# Reading a Rieske domain's binding surface, swap by swap

The surface this binder covers is a patch of beta strands and short loops, drawn from both ends of the target's chain. The target is a Rieske domain-containing protein from the TACK group of archaea, and the binder is a 77-residue minibinder.

Target sequence: MKGIEHEGRRILIVNLDGTLRAWDGTCTHEEADLSTGFLMGEEITCPLHLSRFNLLTGEAVNPPAEKPLPKYKVKIENGEIFVELD

Starting binder: SQYLRLPLKMFLIYERMQEAAKTDEAEFFRLMDEYYEEMEDDLEFARKHKIDEGPILEQYREVMEIFRKRVDEFLNQ

Modelled complex:
């Protein structure tokens, strides 16, 4: 997985069994950078208070986080990854 | 639409570096060399086309800093 800062946004790009997905990279409880957390299977653990998120759905698995991660669309063209921001 | 763009090759090398950083020193350093070569190709393309090289260089520095502690551990064994 890789975290990218772009124009004040944190974007988390993950490779789950060959499928690229992009999520908001900020933990929804506090402003922790999820790219510094722990990816185990399909769940990312926030390093600050250990909330987990399912990276197939974006859903928070346990408190203190409750809100899901916002999703970004991803496409791959000509050897380039494009993440749609709007 | 507004898009964030990044090279697929460098992303895939980065992911392989993350895995190799756990237990495979030889593979990790091979991948660092490969990442550096891809960065140099991207810099050459940027220079040729008058594209700002700063973001490419910053990306390389960030990747190397992420692995800095692991590199130190490998070298001190």
């Amino acid at each position: 997985m890789k975290g990218i800062e772009h124009e004040g946004r944190r974007i988390l790009i993950v490779n789950l069994d060959g499928t690229l997905r992009a999520w908001d990279g900020t933990c929804t409880h506090e402003e922790a950078d999820l790219s510094t957390g722990f990816l185990m299977g399909e769940e990312i653990t926030c390093p600050l208070h250990l909330s987990r998120f399912n990276l197939l759905t974006g859903e928070a698995v346990n408190p203190p986080a409750e809100k899901p991660l916002p999703k970004y669309k991803v496409k791959i063209e000509n050897g380039e990854i494009f993440v749609e921001l709007d | 639409s507004q898009y964030l763009r990044l090279p697929l090759k460098m992303f895939l090398i980065y992911e392989r570096m993350q895995e190799a950083a756990k237990t495979d020193e030889a593979e990790f350093f091979r991948l660092m060399d490969e990442y550096y070569e891809e960065m140099e190709d991207d810099l050459e393309f940027a220079r040729k086309h008058k594209i700002d090289e700063g973001p490419i260089l910053e990306q390389y520095r960030e990747v190397m800093e992420i692995f800095r502690k692991r590199v130190d551990e490998f070298l001190n064994q």

The binder's opening strand pairs with the target's backbone at I81 and V83, and its first helix lies against target M1, K2, I13, N15 and L20. Every structure and change in binding described here is computed, not measured. Each mutant is built on, and compared with, the best design so far, called the template.

## 1. L6I

Binder L6, on the pairing strand, rests against target I4, I13 and I81. Is L6I something I'd regret ordering?

Prediction: Not really; binding is about the same, and the template stays.

Isoleucine loses touch with I13 but keeps the other two partners and the backbone hydrogen bond to I81. A similarly sized aliphatic side chain seems to serve about as well.

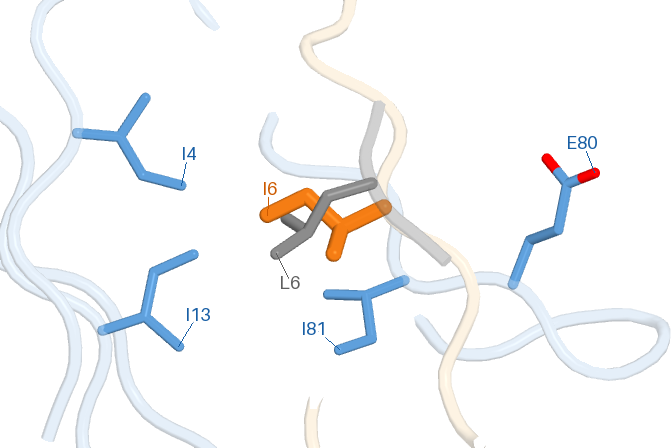
L6I beside target I4, I13 and I81, with the old side chain gray, the new one orange and target residues blue. In every panel, a dashed line is a polar contact in that particular model; some don't hold up in repeat predictions, and the text doesn't count them.

## 2. L6F

How would you characterise the effect of L6F, which puts a ring against those same hydrophobic target residues?

Prediction: Unfavourable; binding suffers.

Phenylalanine also keeps I4 and I81 and loses I13, so those contacts cannot explain its difference from isoleucine. Binder Q2 drops its hydrogen bond to target E7, perhaps because the bulkier ring nudges the strand.

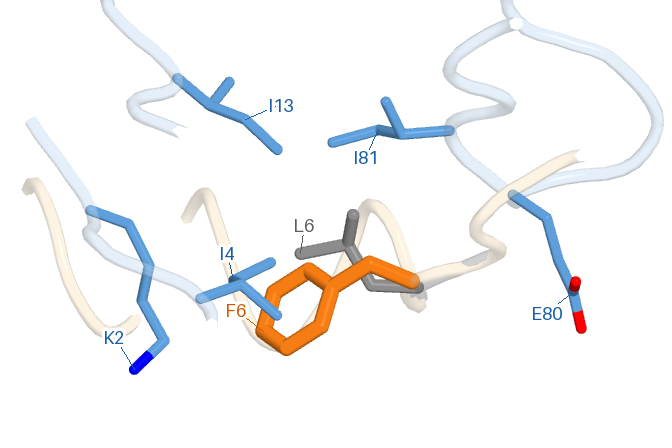
L6F with target K2, I4, I13 and I81.

## 3. V63P

Binder V63, in the third helix, only grazes target K2. Would you expect V63P to help engagement?

Prediction: No, it should hinder it.

Proline grazes K2 just as lightly. It lacks the backbone NH that helical hydrogen bonding needs, so the cost probably lies in the binder's own fold.

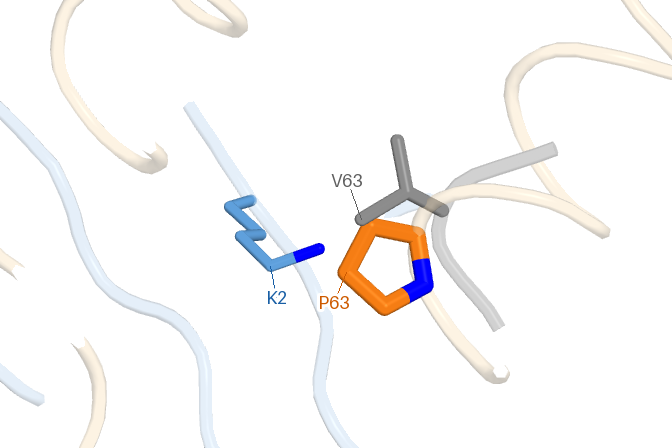
V63P near target K2, with the old binder laid onto the new pose.

## 4. F45Y

Binder F45, in the second helix, makes no lasting contact with the target. Would I regret ordering F45Y?

Prediction: No, binding improves, and this mutant becomes the template.

Tyrosine stays clear of the target too. Elsewhere, binder E15 settles against target N15, while binder Q2 loses contacts with target E7 and L85. These mixed shifts don't explain the gain; the added hydroxyl may act through the binder's fold.

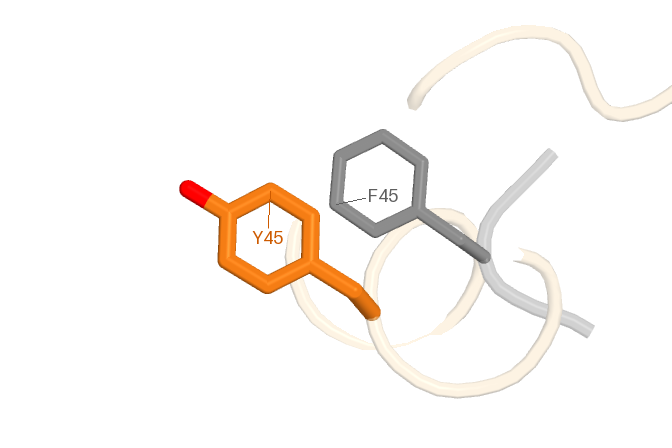
F45Y, with no target residue close enough to draw.

## 5. L8I

Binder L8, in the first helix, nestles against target I76, G79 and I81 and shares a backbone hydrogen bond with G79. What does L8I do to binding?

Prediction: It is strongly unfavourable; binding suffers badly.

No reliable bound arrangement emerges. Isoleucine is as hydrophobic as leucine but branches closer to the backbone, which suggests that this spot demands a particular shape.

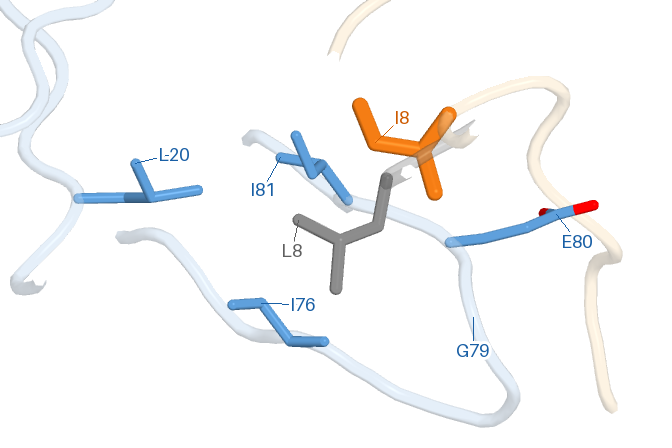
L8I, laid onto the earlier design's pose, with target I76, G79 and I81.

## 6. L4I/Y60D

Binder L4 sits on the strand among target I4, H6, I11, V83 and L85, while binder Y60, in the third helix, has no consistent target partner. Would you expect L4I/Y60D to help?

Prediction: Yes, it should help, and both swaps join F45Y in the template.

The new isoleucine gives up packing against V83 but keeps the backbone bond to it, along with its other neighbours. D60 makes no stable target contact. Binder L6 trades target I4 and I13 for K2, and binder Q2 regains target L85. Since the swaps arrive together, neither can claim the credit.

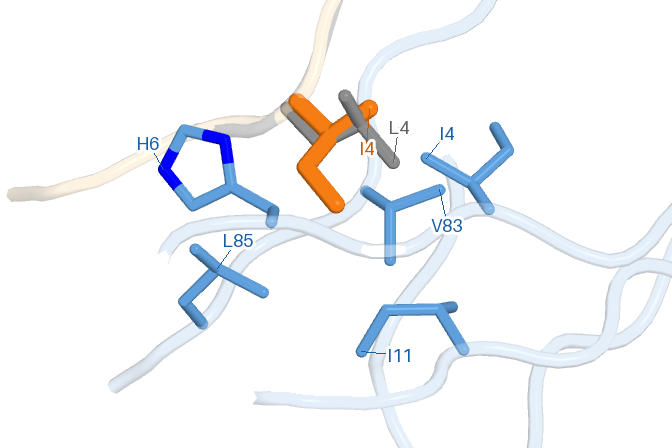
L4I among target I4, H6, I11, V83 and L85.

## 7. Y14F

Binder Y14, in the first helix, leans on target K2. Is Y14F an order I'd regret?

Prediction: Probably; binding gets worse.

The ring still meets K2, and binder D60 even gains a salt bridge to that lysine, so the contacts don't account for the decline. The missing hydroxyl may suit the polar surroundings of a lysine.

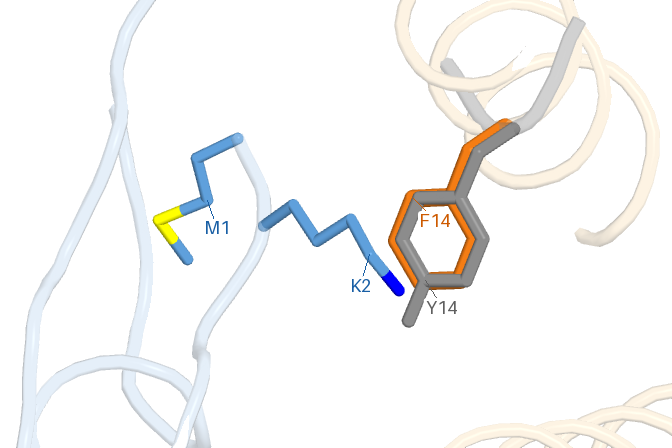
Y14F beside target M1 and K2.

## 8. S1E/I4F

Binder S1, at the chain's tip, just brushes target D86, and binder I4 lies against target I4, H6, I11 and L85. How would you characterise S1E/I4F?

Prediction: Very unfavourable; binding falls sharply.

The mutant finds no convincing placement on the target. The ring might crowd its hydrophobic neighbours, or the glutamate might be repelled by the target's acidic E84 and D86. The pair cannot separate these possibilities.

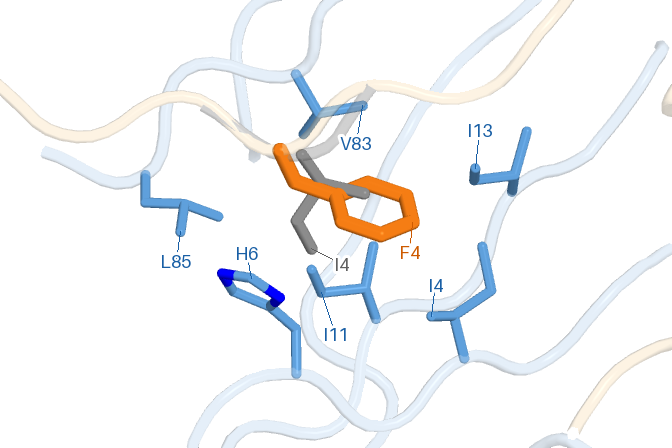
I4F among target I4, H6, I11, I13, V83 and L85.

## 9. Q59F

Binder Q59, in the third helix, skims target K2 and I4. Should Q59F help the binder engage?

Prediction: No, it should hinder engagement severely.

Phenylalanine settles onto K2, but binder L6 loses that partner, and binder I4 loses target I4 and I11. The ring seems to make its contact at the strand's expense, and a new salt bridge from binder E62 to target K2 doesn't compensate.

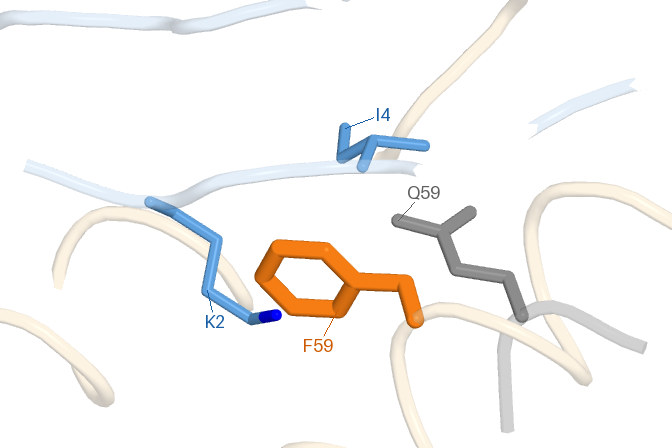
Q59F beside target K2 and I4.

## 10. F11L

Binder F11 reaches from the first helix to target K2, I13, N15, L20 and I81. Would I regret ordering F11L?

Prediction: Very probably; binding gets much worse.

The bound position becomes uncertain. Leucine is hydrophobic too, but it likely lacks the reach and broad, flat face to cover this patch.

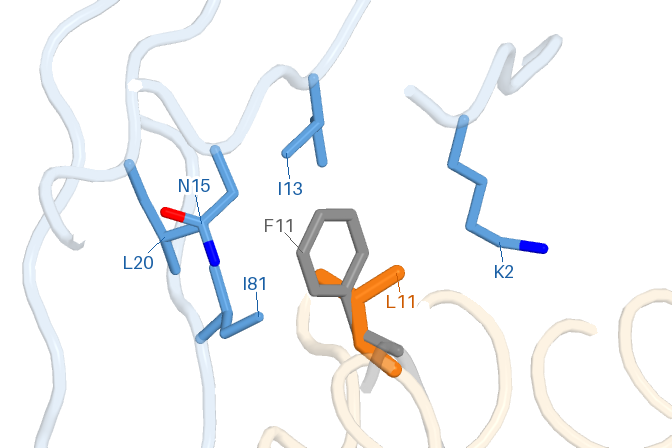
F11L with target K2, I13, N15, L20 and I81.

## 11. E15Y

One helical turn on, binder E15 hydrogen bonds to the backbone of target M1 and to N15, which it also rests against. What is the effect of E15Y?

Prediction: Highly unfavourable; binding suffers heavily.

There is no dependable model of the complex. A bulky ring with a single hydroxyl probably cannot reproduce the way a carboxylate links two polar partners.

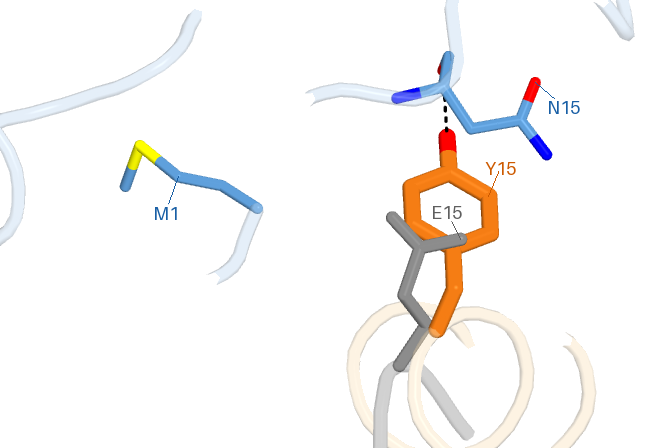
E15Y beside target M1 and N15.

## 12. Y3G

Binder Y3, on the strand, lies across target F82 and E84. Would you expect Y3G to aid engagement?

Prediction: No, it should be a major hindrance.

Glycine makes only glancing contact with target F82 through L85, and binder Q2 stops packing against L85. Removing the ring likely costs buried surface, and glycine's flexibility may also loosen the strand.

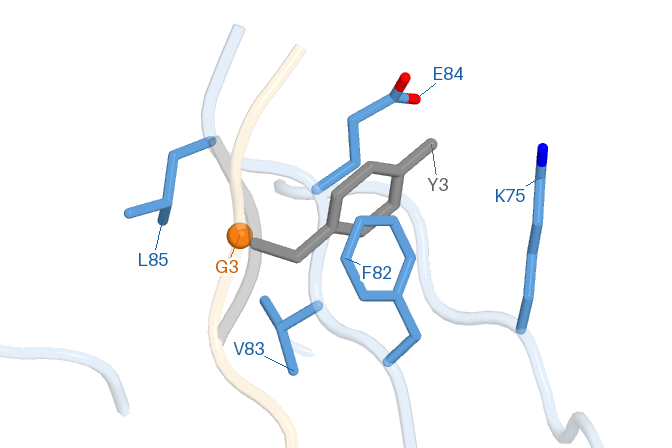
Y3G with target F82, V83, E84 and L85.

## 13. R70Q

Binder R70, in the third helix, has no persistent contact with the target. Is R70Q something I'd regret ordering?

Prediction: No, it improves binding, and the swap is carried into the template.

Glutamine doesn't engage the target either, and the interface contacts are unchanged, so they offer no explanation. Removing a positive charge may have some indirect effect within the binder.

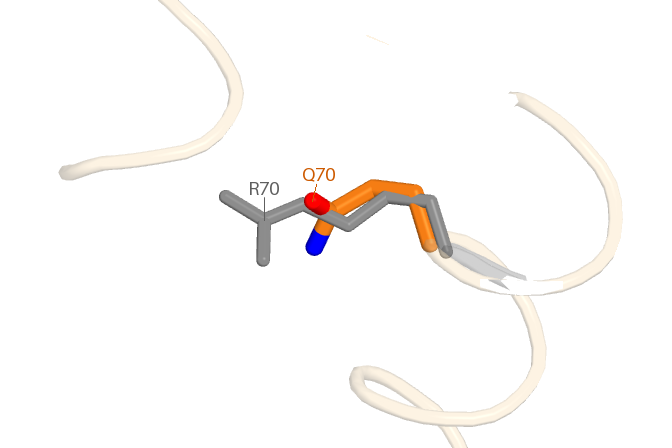
R70Q, with no target residue near enough to show.

## 14. E15S

Binder E15 still links target M1 and N15. How would you characterise E15S, which supplies a small polar side chain?

Prediction: Markedly unfavourable; binding drops a long way.

Serine scarcely reaches M1 and loses both hydrogen bonds. New ones from binder S1 and Q59 to the target don't make up for it. Together with E15Y, this suggests the site needs glutamate's combination of length and carboxylate.

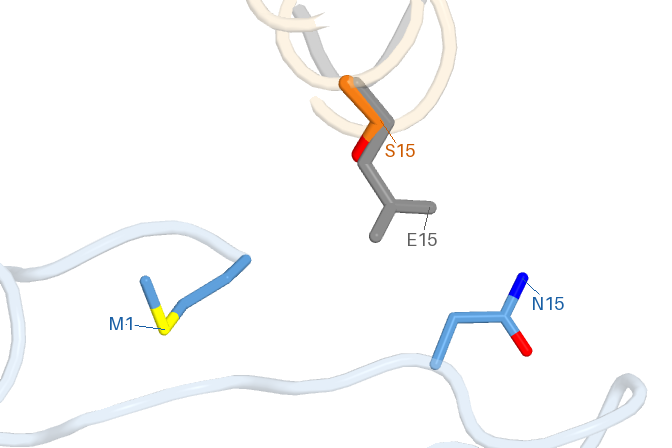
E15S beside target M1 and N15.

## 15. L8K

In the current template, binder L8 sits against target G79 and I81, with its backbone bonded to G79. Would you expect L8K to help?

Prediction: No, it should greatly hinder engagement.

Lysine keeps all these contacts, so their pattern doesn't explain the loss. Placing a charge beside a hydrophobic patch may be costly. Taken with L8I, this points to a need for both leucine's shape and its nonpolar character.

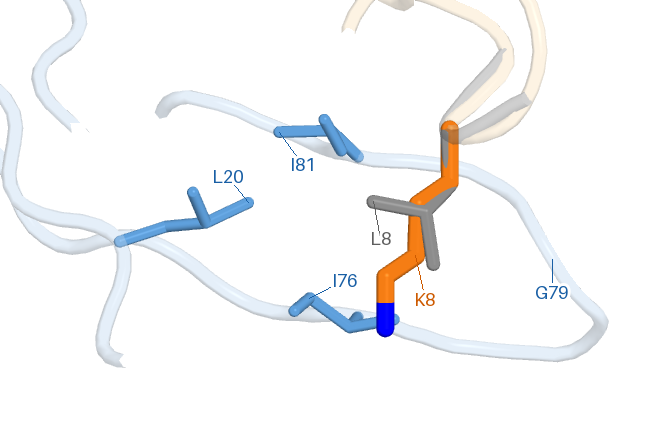
L8K with target L20, I76, G79 and I81.

## 16. I4W

Binder I4 is surrounded by target I4, H6, I11 and L85, and pairs with the backbone of V83. Would I regret ordering I4W?

Prediction: Most likely; binding gets far worse.

Tryptophan keeps the backbone bond but exchanges target H6 and I11 for I13 and V83, while binder L6 stops packing against target I81. The ring is probably too large to fit without disturbing the strand, which is also consistent with S1E/I4F.

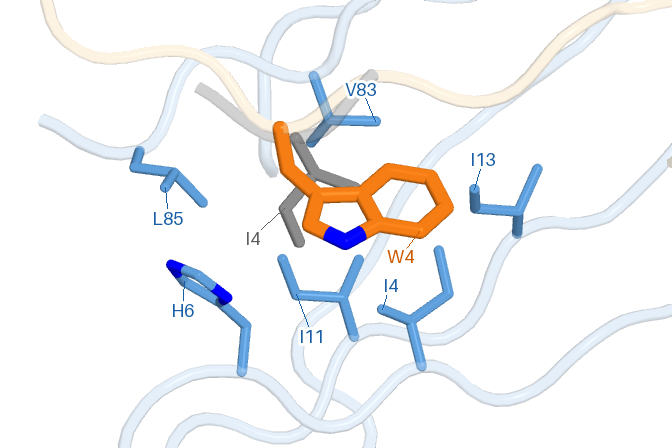
I4W among target I4, H6, I11, I13, V83 and L85.

## What this target wants

The best design overall is L4I/F45Y/Y60D/R70Q. It has a confidently modelled interface and is predicted to bind far better than the starting design, although only one of its swaps directly contacts the target.

Final binder: SQYIRLPLKMFLIYERMQEAAKTDEAEFFRLMDEYYEEMEDDLEYARKHKIDEGPILEQDREVMEIFRKQVDEFLNQ

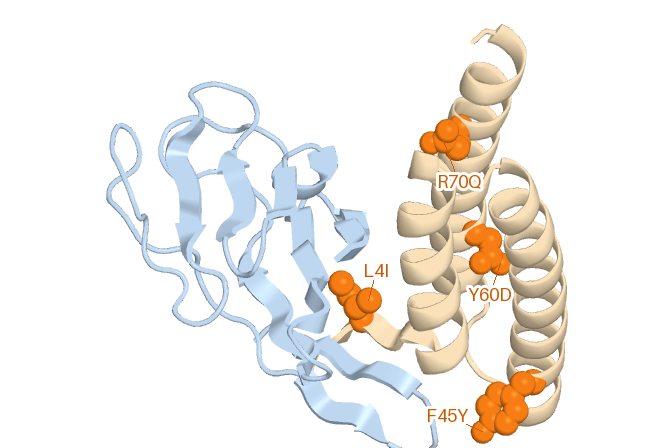
The final complex, with the target pale blue, the binder pale orange and the side chains that differ from the start as orange spheres.

The predictions favor a binder strand that pairs with the backbone of target I81, V83 and L85. Along it, they favor tyrosine at binder position 3, over target F82, and medium aliphatic side chains, leucine or isoleucine, at positions 4 and 6. Binder R5 forms a salt bridge with target E80, though no mutant tests its value.

In the binder's first helix, they favor leucine at 8 beside target G79 and I81, phenylalanine at 11 across target I13, L20 and I81, tyrosine at 14 against target K2, and glutamate at 15 bonding to target M1 and N15. Away from direct contact, they favor binder Y45 and Q70, plus D60 in combination with I4.

The changes predicted to hurt include aromatic rings at binder positions 4, 6, 15 and 59, smaller side chains at 3, 11, 14 and 15, isoleucine or lysine at 8, and proline within the third helix.